# Minibinder design against the sensor protein TorS

TorS is a bacterial sensor protein, and the sequence used here may represent only one of its domains.

Target sequence: MFRKRDGEAILARDLKKTCNMMDIVAPVPGTKRILIVDDDPLTAQALVRSLRQDGHDILVIGNGMRALYEIQANPYALVFLEIQISDKSGMYVLREIRRTSPSTCVVVMSVDIPNDEVKEAIERFAQLFLPKPFEMLQVRKLATQALAKADPH

Starting minibinder, 63 residues: MMTPEDERRFERLERKMEEKSANSPNYGPPTPEEEALLRAFDILFHPDDYTEEEKEEAYAAFD

A model of the two together, with the target as the first chain:
Amino acid sequence: MFRKRDGEAILARDLKKTCNMMDIVAPVPGTKRILIVDDDPLTAQALVRSLRQDGHDILVIGNGMRALYEIQANPYALVFLEIQISDKSGMYVLREIRRTSPSTCVVVMSVDIPNDEVKEAIERFAQLFLPKPFEMLQVRKLATQALAKADPH
Amino acid sequence: MMTPEDERRFERLERKMEEKSANSPNYGPPTPEEEALLRAFDILFHPDDYTEEEKEEAYAAFD
């Protein structure tokens, strides 16, 4: 199930359920810095395509530790993070962003949730969750929600 | 901010983590070697949280 092709279809239903309140135009064309942390180039490309239309400044990094290095040097409004990135750093990266950059919104991405430890980390530290596969509209609405700083408290 | 020496160490640790990850699944808990690498990165990101002895011990494993 989870290993179907690029999975282009499908969780639009879940996002549409939450997103019928998100039928607002993306309000500001101003530059926001978005970081994508994923070592799958097809996923990274799909996210860039989904987000570039709104004029955001997008950087893709396929290595979790390099992503942390980047975040320490530059502020980011939004990070898309694959929790099961191949170097096994995803859970460390998630916790570290929350500890050192609490104003950055983190969207965790995953094909599945392999165990209770990952599930707990997502529930405890992620602001938003984007299951793979995803659709372009789903990504754009999620980013608009996150960038509007829907006060994450 | 990282010094040039810290940046070179970062790159070395990066390569070692990629080598270890190539031979293990992408899921499950880190192995003891992977945990040692994560600790070395934590020292690099937060040097003031560690003594000089702790830094030397952690880095020596990967130099």

The site on TorS had a helical part, including Met65, Arg66, Leu68, Tyr69, Gln72, Ser89, Tyr92, Glu96 and Arg99, and a loop part, including Asn63 and the stretch from Gln84 to Lys88. The binder met it with two helices and their adjoining loops.

All structures were predicted, and every outcome was computed from them rather than measured. Each variant was built on the baseline, the best design up to that point, and compared with it.

## 1. E14L

Glu14, in the binder's first helix, hydrogen-bonded to the target's Asn63 and formed a salt bridge with its Arg66. With leucine there, the variant ranked higher and became the baseline.

Leu14 packed against Arg66. Binder residues Met17, Ser21 and Leu38 gained packing on the target's Met65, Asp87 and Ser89, respectively, while hydrogen bonds to its Ser86 and Lys88 were lost. Arginine has a hydrocarbon stem, and covering it, along with the added packing, may have outweighed the polar losses.

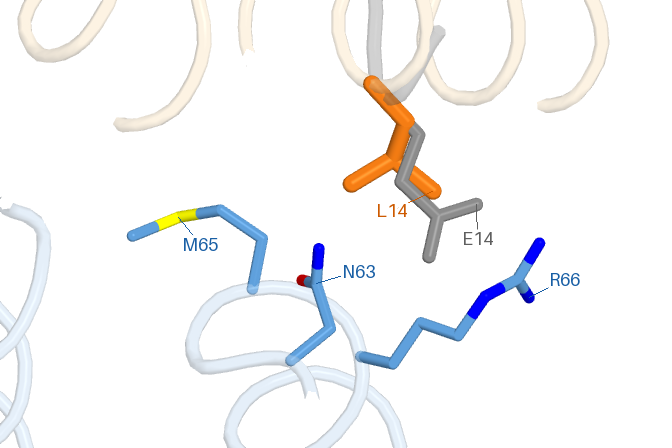
E14L, with the old side chain in gray, the new one in orange and the target's Asn63, Met65 and Arg66 in blue. Dashes in these pictures mark polar contacts in a single prediction; the discussion ignores those that don't recur across predictions.

## 2. F10L

The binder's Phe10 lay against the target's Met65, Arg66 and Tyr69. Leucine in its place ranked lower.

Leu10 reached only Tyr69, although the binder's Ser21 gained contact with the target's Ser86. The smaller side chain probably could not span the surface that the ring had covered.

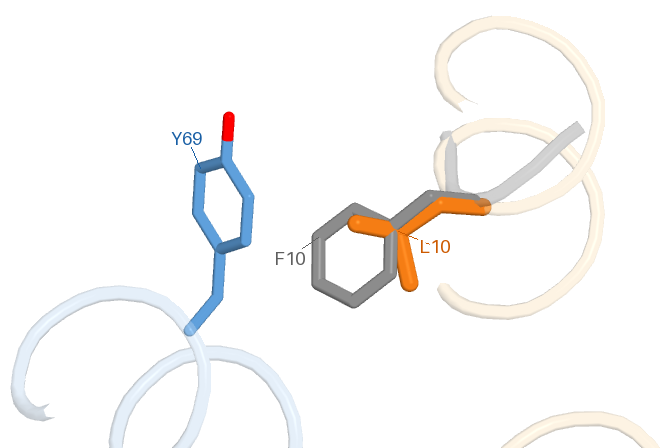
F10L beside the target's Tyr69, with the old binder overlaid on the new pose.

## 3. E34Y, L38F, D42V and F45E

These changes ran along the binder's second helix. Glu34 had formed a salt bridge with the target's Lys88, Leu38 touched its Ser89, Asp42 hydrogen-bonded to its Tyr92, and Phe45 covered its Leu68, Tyr69 and Gln72. The variant ranked far lower.

No reliable complex was predicted. Placing a charge against a largely nonpolar patch could have been costly, as could losing the polar pairings, but the effects were inseparable.

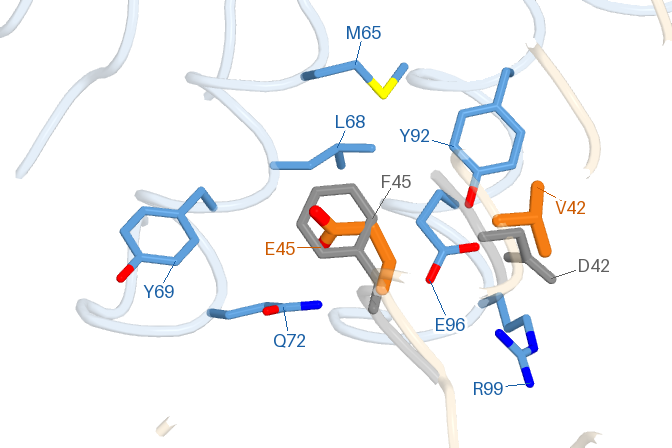
F45E and D42V overlaid on the baseline pose, near the target's Leu68, Tyr69, Gln72 and Tyr92.

## 4. L38Q

Leu38 of the binder rested on the target's Ser89. Changing it to glutamine gave a far lower rank.

The binder's placement became uncertain, leaving no new contacts to interpret. A longer, polar side chain may have fitted poorly in a space suited to compact leucine.

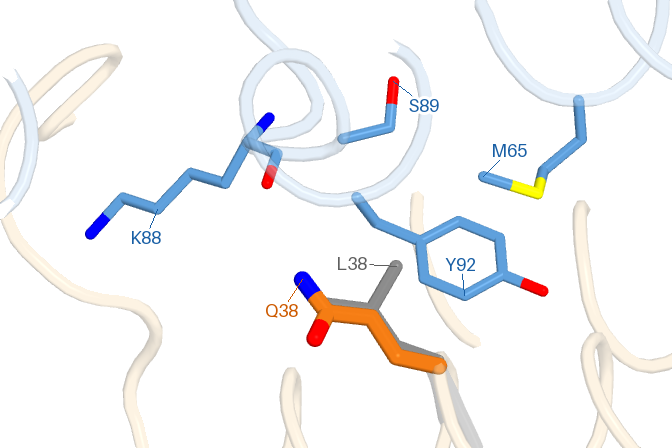
L38Q overlaid on the baseline pose, with the target's Met65, Lys88, Ser89 and Tyr92.

## 5. H46N

His46, in the loop after the binder's second helix, packed against and hydrogen-bonded to the target's Glu96 and Arg99. The asparagine variant ranked far lower.

It had no dependable docked structure. Asparagine can also donate and accept hydrogen bonds, so histidine's reach and flat ring were probably part of what this charged pair required.

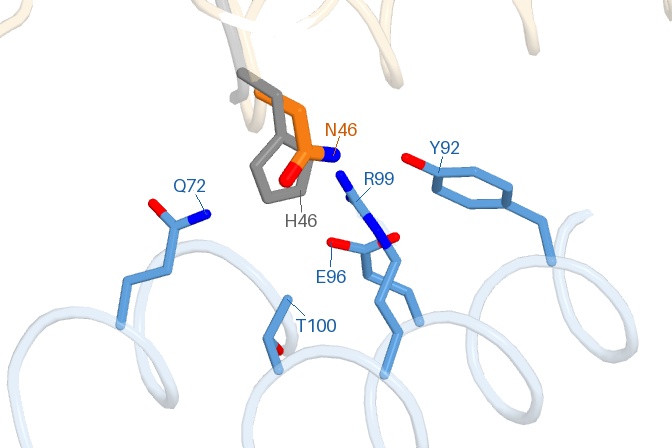
H46N overlaid on the baseline pose, near the target's Tyr92, Glu96 and Arg99.

## 6. L38M

The binder's Leu38, in contact with the target's Ser89, was changed to methionine. The result ranked far below the baseline.

Again the prediction did not settle on a pose. Since nonpolar methionine fared as poorly as glutamine, shape appeared to matter here: both are longer and more flexible than branched leucine.

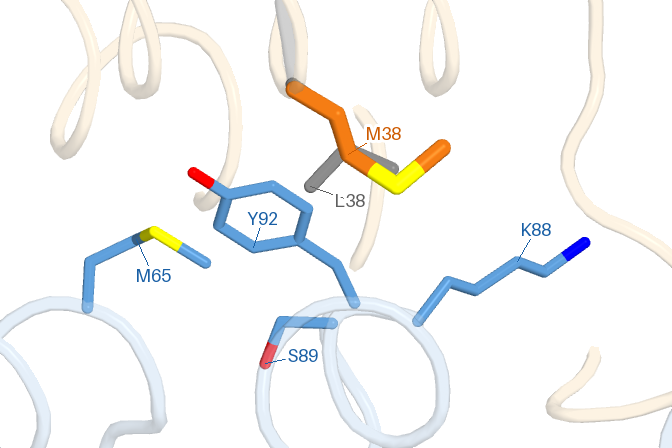
L38M overlaid on the baseline pose, with the target's Met65, Lys88, Ser89 and Tyr92.

## 7. E7Y, E18T, E34Q and F45N

In the binder, Glu7 hydrogen-bonded to the target's Tyr69, Glu18 grazed its Asn63, Glu34 paired with its Lys88, and Phe45 lay across its Leu68, Tyr69 and Gln72. Together the changes ranked far lower.

No trustworthy arrangement emerged. As in variant 3, a polar side chain had replaced the Phe45 ring, which made that change a suspect without establishing it as the cause.

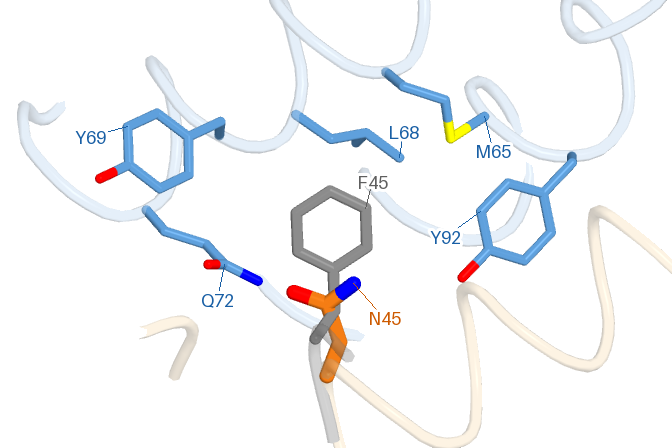
F45N overlaid on the baseline pose, facing the target's Leu68, Tyr69 and Gln72.

## 8. E11Q

Glu11, in the binder's first helix, formed a salt bridge with the target's Arg66. Glutamine, similar in size but neutral, ranked far lower.

The complex could not be modelled with confidence. This baseline may have depended on the charge pair, particularly as E14L had already removed another salt bridge to the same arginine.

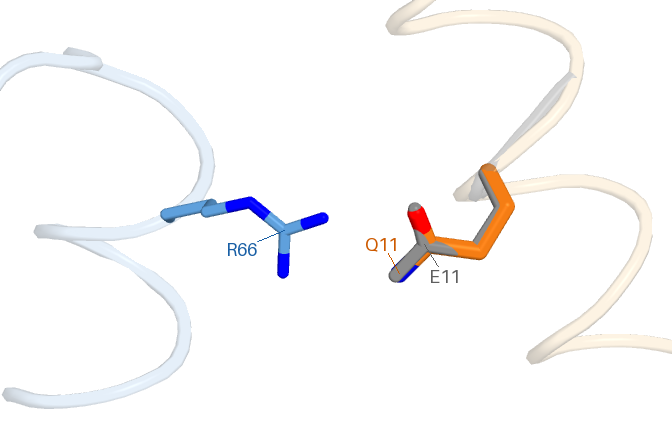
E11Q overlaid on the baseline pose, beside the target's Arg66.

## 9. E7K

The binder's Glu7 made a hydrogen bond to the target's Tyr69. With the charge reversed, the variant ranked far higher, and Lys7 was carried forward.

The lysine only brushed Tyr69 and formed no new bond with the target. The contacts did not explain the size of the improvement.

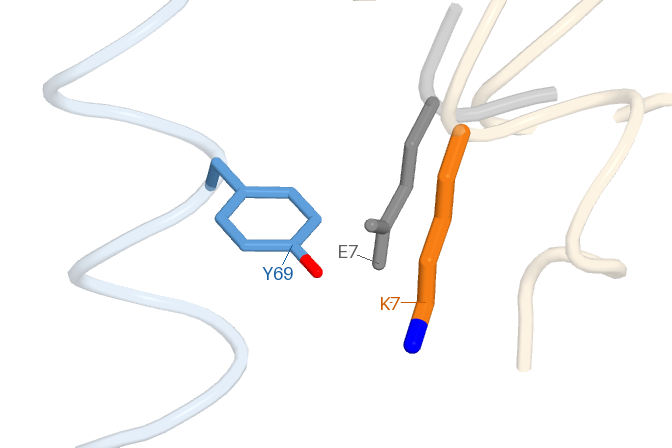
E7K next to the target's Tyr69.

## 10. E34Q

Glu34 of the binder both packed on the target's Lys88 and formed a salt bridge with it. The change to glutamine lowered the rank.

Gln34 kept the packing but lacked the charge pairing. In this baseline, that loss apparently went uncompensated.

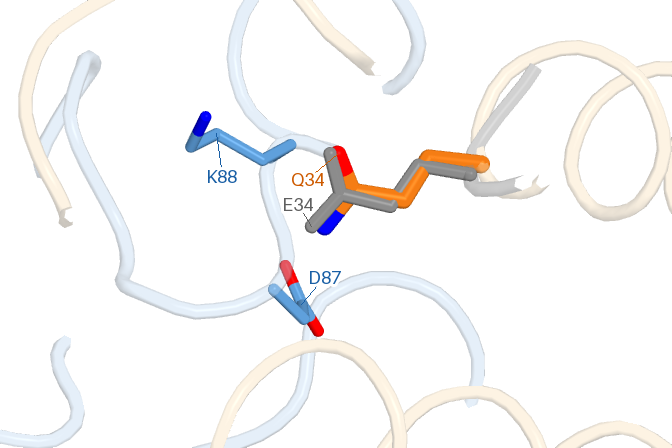
E34Q with the target's Asp87 and Lys88.

## 11. N26P

Asn26, in the loop between the binder's helices, had only marginal contact with the target's Lys88. Proline at this position ranked lower.

Pro26 packed against the target's Ser86, so the contacts offered no clear reason for the drop. Proline restricts the backbone and may have favored a less suitable loop shape in this design.

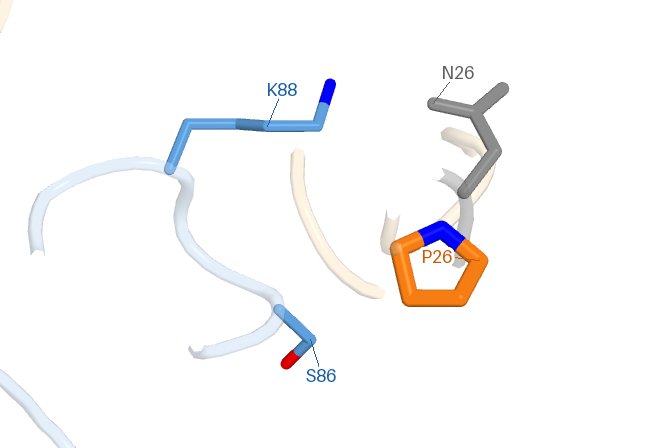
N26P near the target's Ser86 and Lys88.

## 12. E11F, N26P, E34Q and L37F

By now the binder's Glu11 only grazed the target's Arg66. Asn26 lightly touched the target's Lys88, Glu34 paired with that lysine, and Leu37 had no consistent target contact. The combination ranked higher, and all four changes entered the baseline.

Phe11 packed on the target's Tyr69, Gln34 hydrogen-bonded to Lys88, Pro26 skimmed the target loop, and Phe37 still had no steady partner. The binder's Ser24 gained a hydrogen bond to the target's Ser86 backbone, while Leu14 lost contact with the target's Met65.

N26P and E34Q had each ranked lower alone, so either the phenylalanines outweighed them or the changes worked differently together. The added aromatic packing was a plausible contributor, but no variant isolated it.

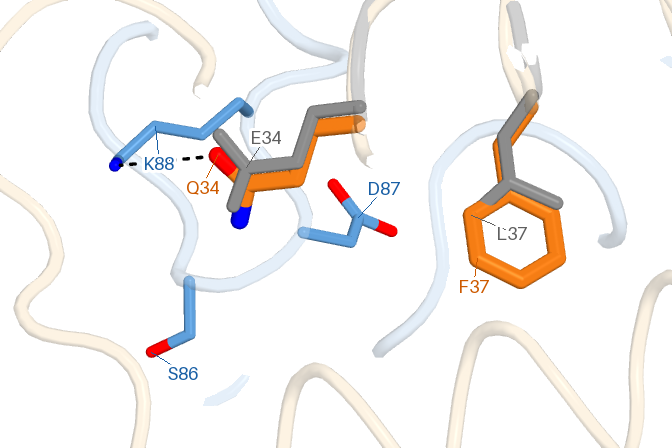
E34Q and L37F, with the target's Ser86, Asp87 and Lys88.

## 13. S21K

Ser21, in the binder's first helix, sat against the target's Asp87. The lysine variant ranked below the baseline.

Lys21 formed a salt bridge with the target's Asp39 and packed on its Ser86 and Asp87. However, the binder's Ser24 and Gln34 lost their hydrogen bonds to the target's Ser86 and Lys88. The long side chain may have disturbed the fit along this loop by more than the new salt bridge repaid.

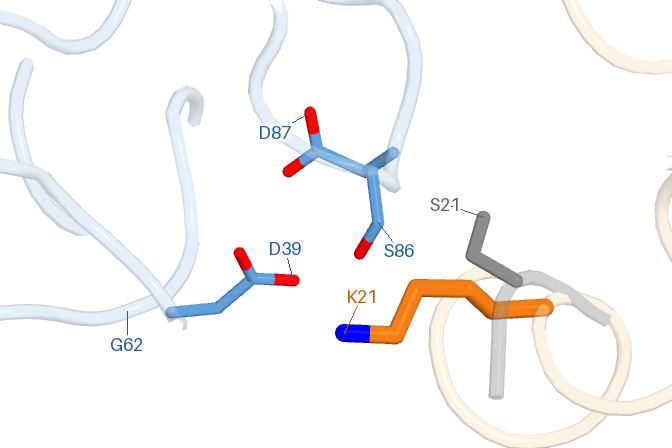
S21K among the target's Asp39, Ser86 and Asp87.

## 14. D42V

The binder's Asp42 packed on and hydrogen-bonded to the target's Tyr92, while lying close to the like charge of its Glu96. Valine there ranked far lower.

Val42 kept only the packing. The binder also lost the Gln34 hydrogen bond to the target's Lys88, and both the His46 packing and Asp49 salt bridge with the target's Arg99. Its Gly28 backbone gained a bond to Lys88. The tyrosine hydrogen bond probably helped position this end of the binder, and was worth more than relief from repulsion.

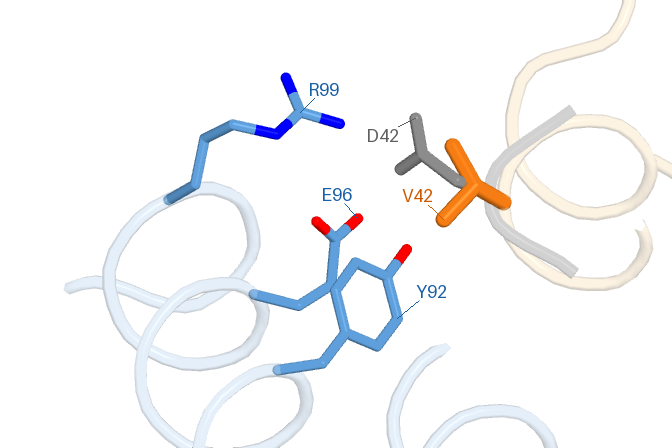
D42V with the target's Tyr92, Glu96 and Arg99.

## 15. L14F, M17F, S21L and F45K

On the binder's first helix, Leu14 touched the target's Arg66, Met17 its Met65 and Asp87, and Ser21 its Asp87. On the second, Phe45 rested on the target's Leu68 and Gln72. A far lower rank followed these changes.

The prediction gave no credible pose. Bulkier side chains could have crowded the first helix, or lysine could have suited the Leu68 patch poorly.

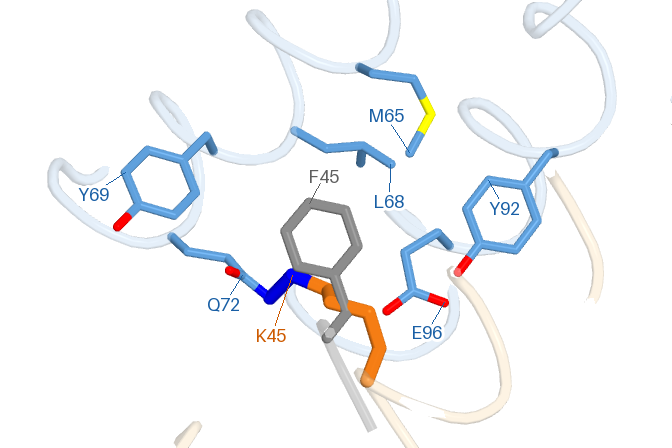
F45K overlaid on the baseline pose, near the target's Leu68, Tyr69 and Gln72.

## 16. L14M, E18D, L38I and F45I

The binder's Leu14 packed on the target's Arg66, and Glu18 formed a salt bridge with it. Leu38 touched the target's Ser89, and Phe45 its Leu68 and Gln72. This set ranked lower.

Met14 packed on the target's Asn63 and Arg66. Asp18 hydrogen-bonded to Asn63 but lost the salt bridge and approached the target's negative Asp87. Ile38 met the target's Met65 and Tyr92, while Ile45 made only glancing contacts. The binder's Pro26 and Gln34 gained contacts with the target loop.

The poorer charge pairing or thinner packing at position 45 could explain the drop. Unlike the polar replacements for Phe45, this combination retained a modelled pose.

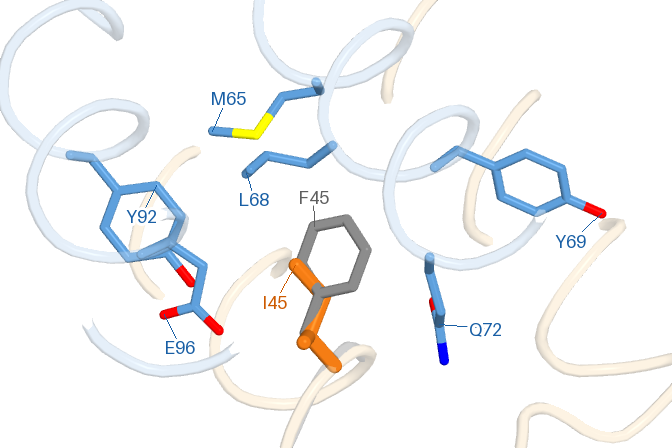
F45I with the target's Leu68, Gln72, Tyr92 and Glu96.

## 17. M17Y

Met17 of the binder lay against the target's Met65 and Asp87. Tyrosine ranked lower than methionine.

Tyr17 kept both contacts and added a hydrogen bond to the Asp87 backbone. Yet the binder's Ser24 and Gln34 lost their bonds to the target loop, and its Leu38 traded the target's Ser89 for Met65. The rigid ring may have been accommodated at its neighbors' expense.

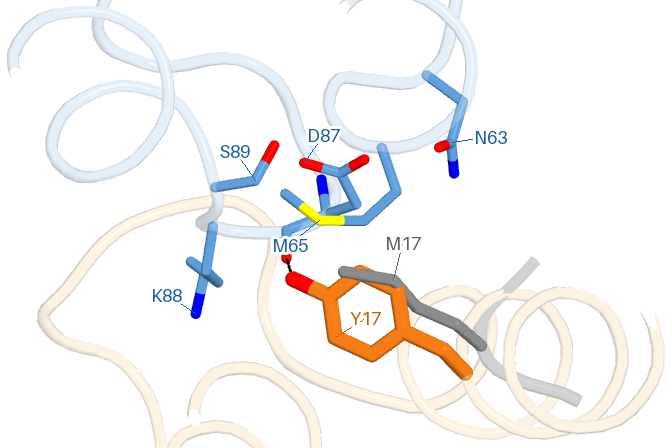
M17Y among the target's Met65, Asp87, Lys88 and Ser89.

## 18. P29A

Pro29, in the binder's connecting loop, had slight contact with the target's Lys88. With alanine the rank was essentially unchanged, and the baseline kept proline.

Ala29 was equally peripheral. The binder's Ser24 gained a hydrogen bond to Lys88 as Gln34 lost one, an exchange that may have roughly balanced.

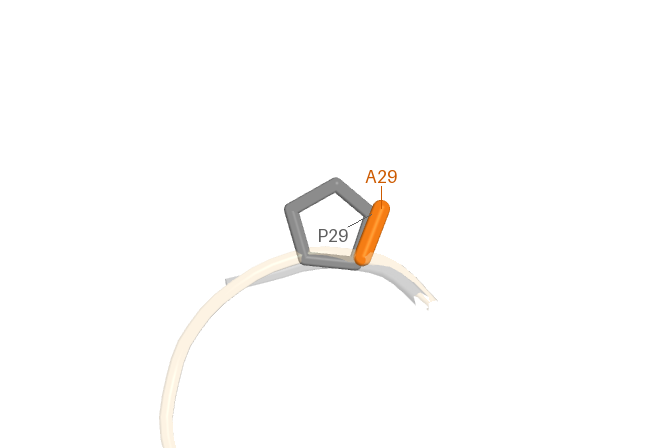
P29A, with no target residue close enough to be drawn.

## 19. F11E, P26N, Y27S and H46N

The binder's Phe11 packed on the target's Tyr69, and Pro26 and Tyr27 skimmed the target loop around Gln84 and Lys88. His46 hydrogen-bonded to the target's Glu96 and packed on both it and Arg99. The variant ranked far lower.

Its position on the target was unresolved. H46N alone had done the same to an earlier baseline and might have been sufficient here, though the other changes could have contributed.

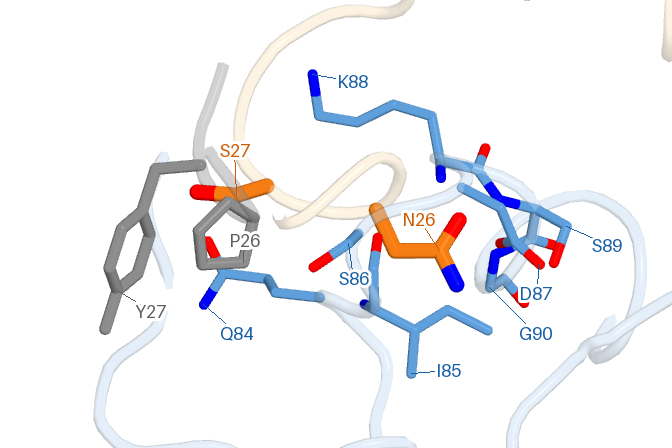
P26N and Y27S overlaid on the baseline pose, along the target's Gln84 to Gly90.

## The final design

Variant 12 was the best overall, carrying E7K, E11F, E14L, N26P, E34Q and L37F. It ranked far higher than the starting design and had a confidently predicted interface.

Final sequence: MMTPEDKRRFFRLLRKMEEKSANSPPYGPPTPEQEAFLRAFDILFHPDDYTEEEKEEAYAAFD

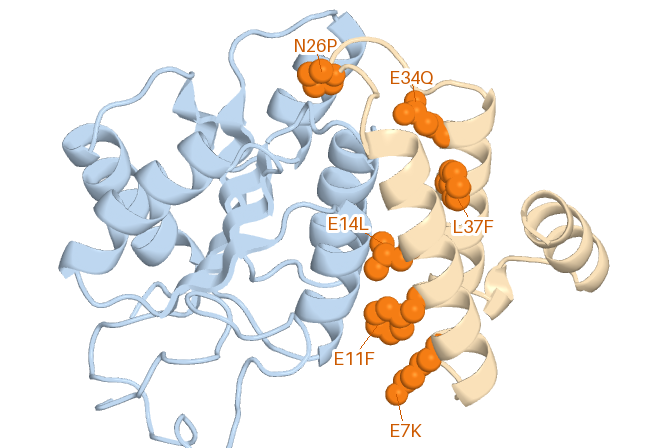
The final complex, with the target in pale blue, the binder in pale orange and side chains that differ from the start as orange spheres.

## What TorS wants from a binder

The predictions favored nonpolar cover over the target's Met65, the Arg66 stem, Leu68 and Tyr69. On the binder, this meant an aromatic ring at position 10, leucine at 14 and flexible methionine at 17. Phe11, Phe41 and Phe45 completed the cover, although Phe41 was never varied and the final choices at 11 and 45 were tested only in combinations. Lysine was strongly favored over glutamate at binder position 7, for reasons the contacts did not reveal.

At the target's Tyr92, Glu96 and Arg99, the models favored specific polar partners: binder Asp42 and His46, accompanied by the Asp49 salt bridge. Binder Glu18 supplied a countercharge for the target's Arg66. Along the target's Ser86 to Ser89, the preferred arrangement had a small serine at binder position 21, branched leucine at 38, and hydrogen bonds from Ser24, the Pro25 backbone and Gln34. That glutamine was favored only as part of a combination.

The predictions argued against longer, flexible side chains at binder position 38, replacing Asp42 with valine or His46 with asparagine, and, less directly, polar residues at 45. They also disfavored extra bulk at 17 and 21, where each new bond came with the loss of existing ones along the target loop.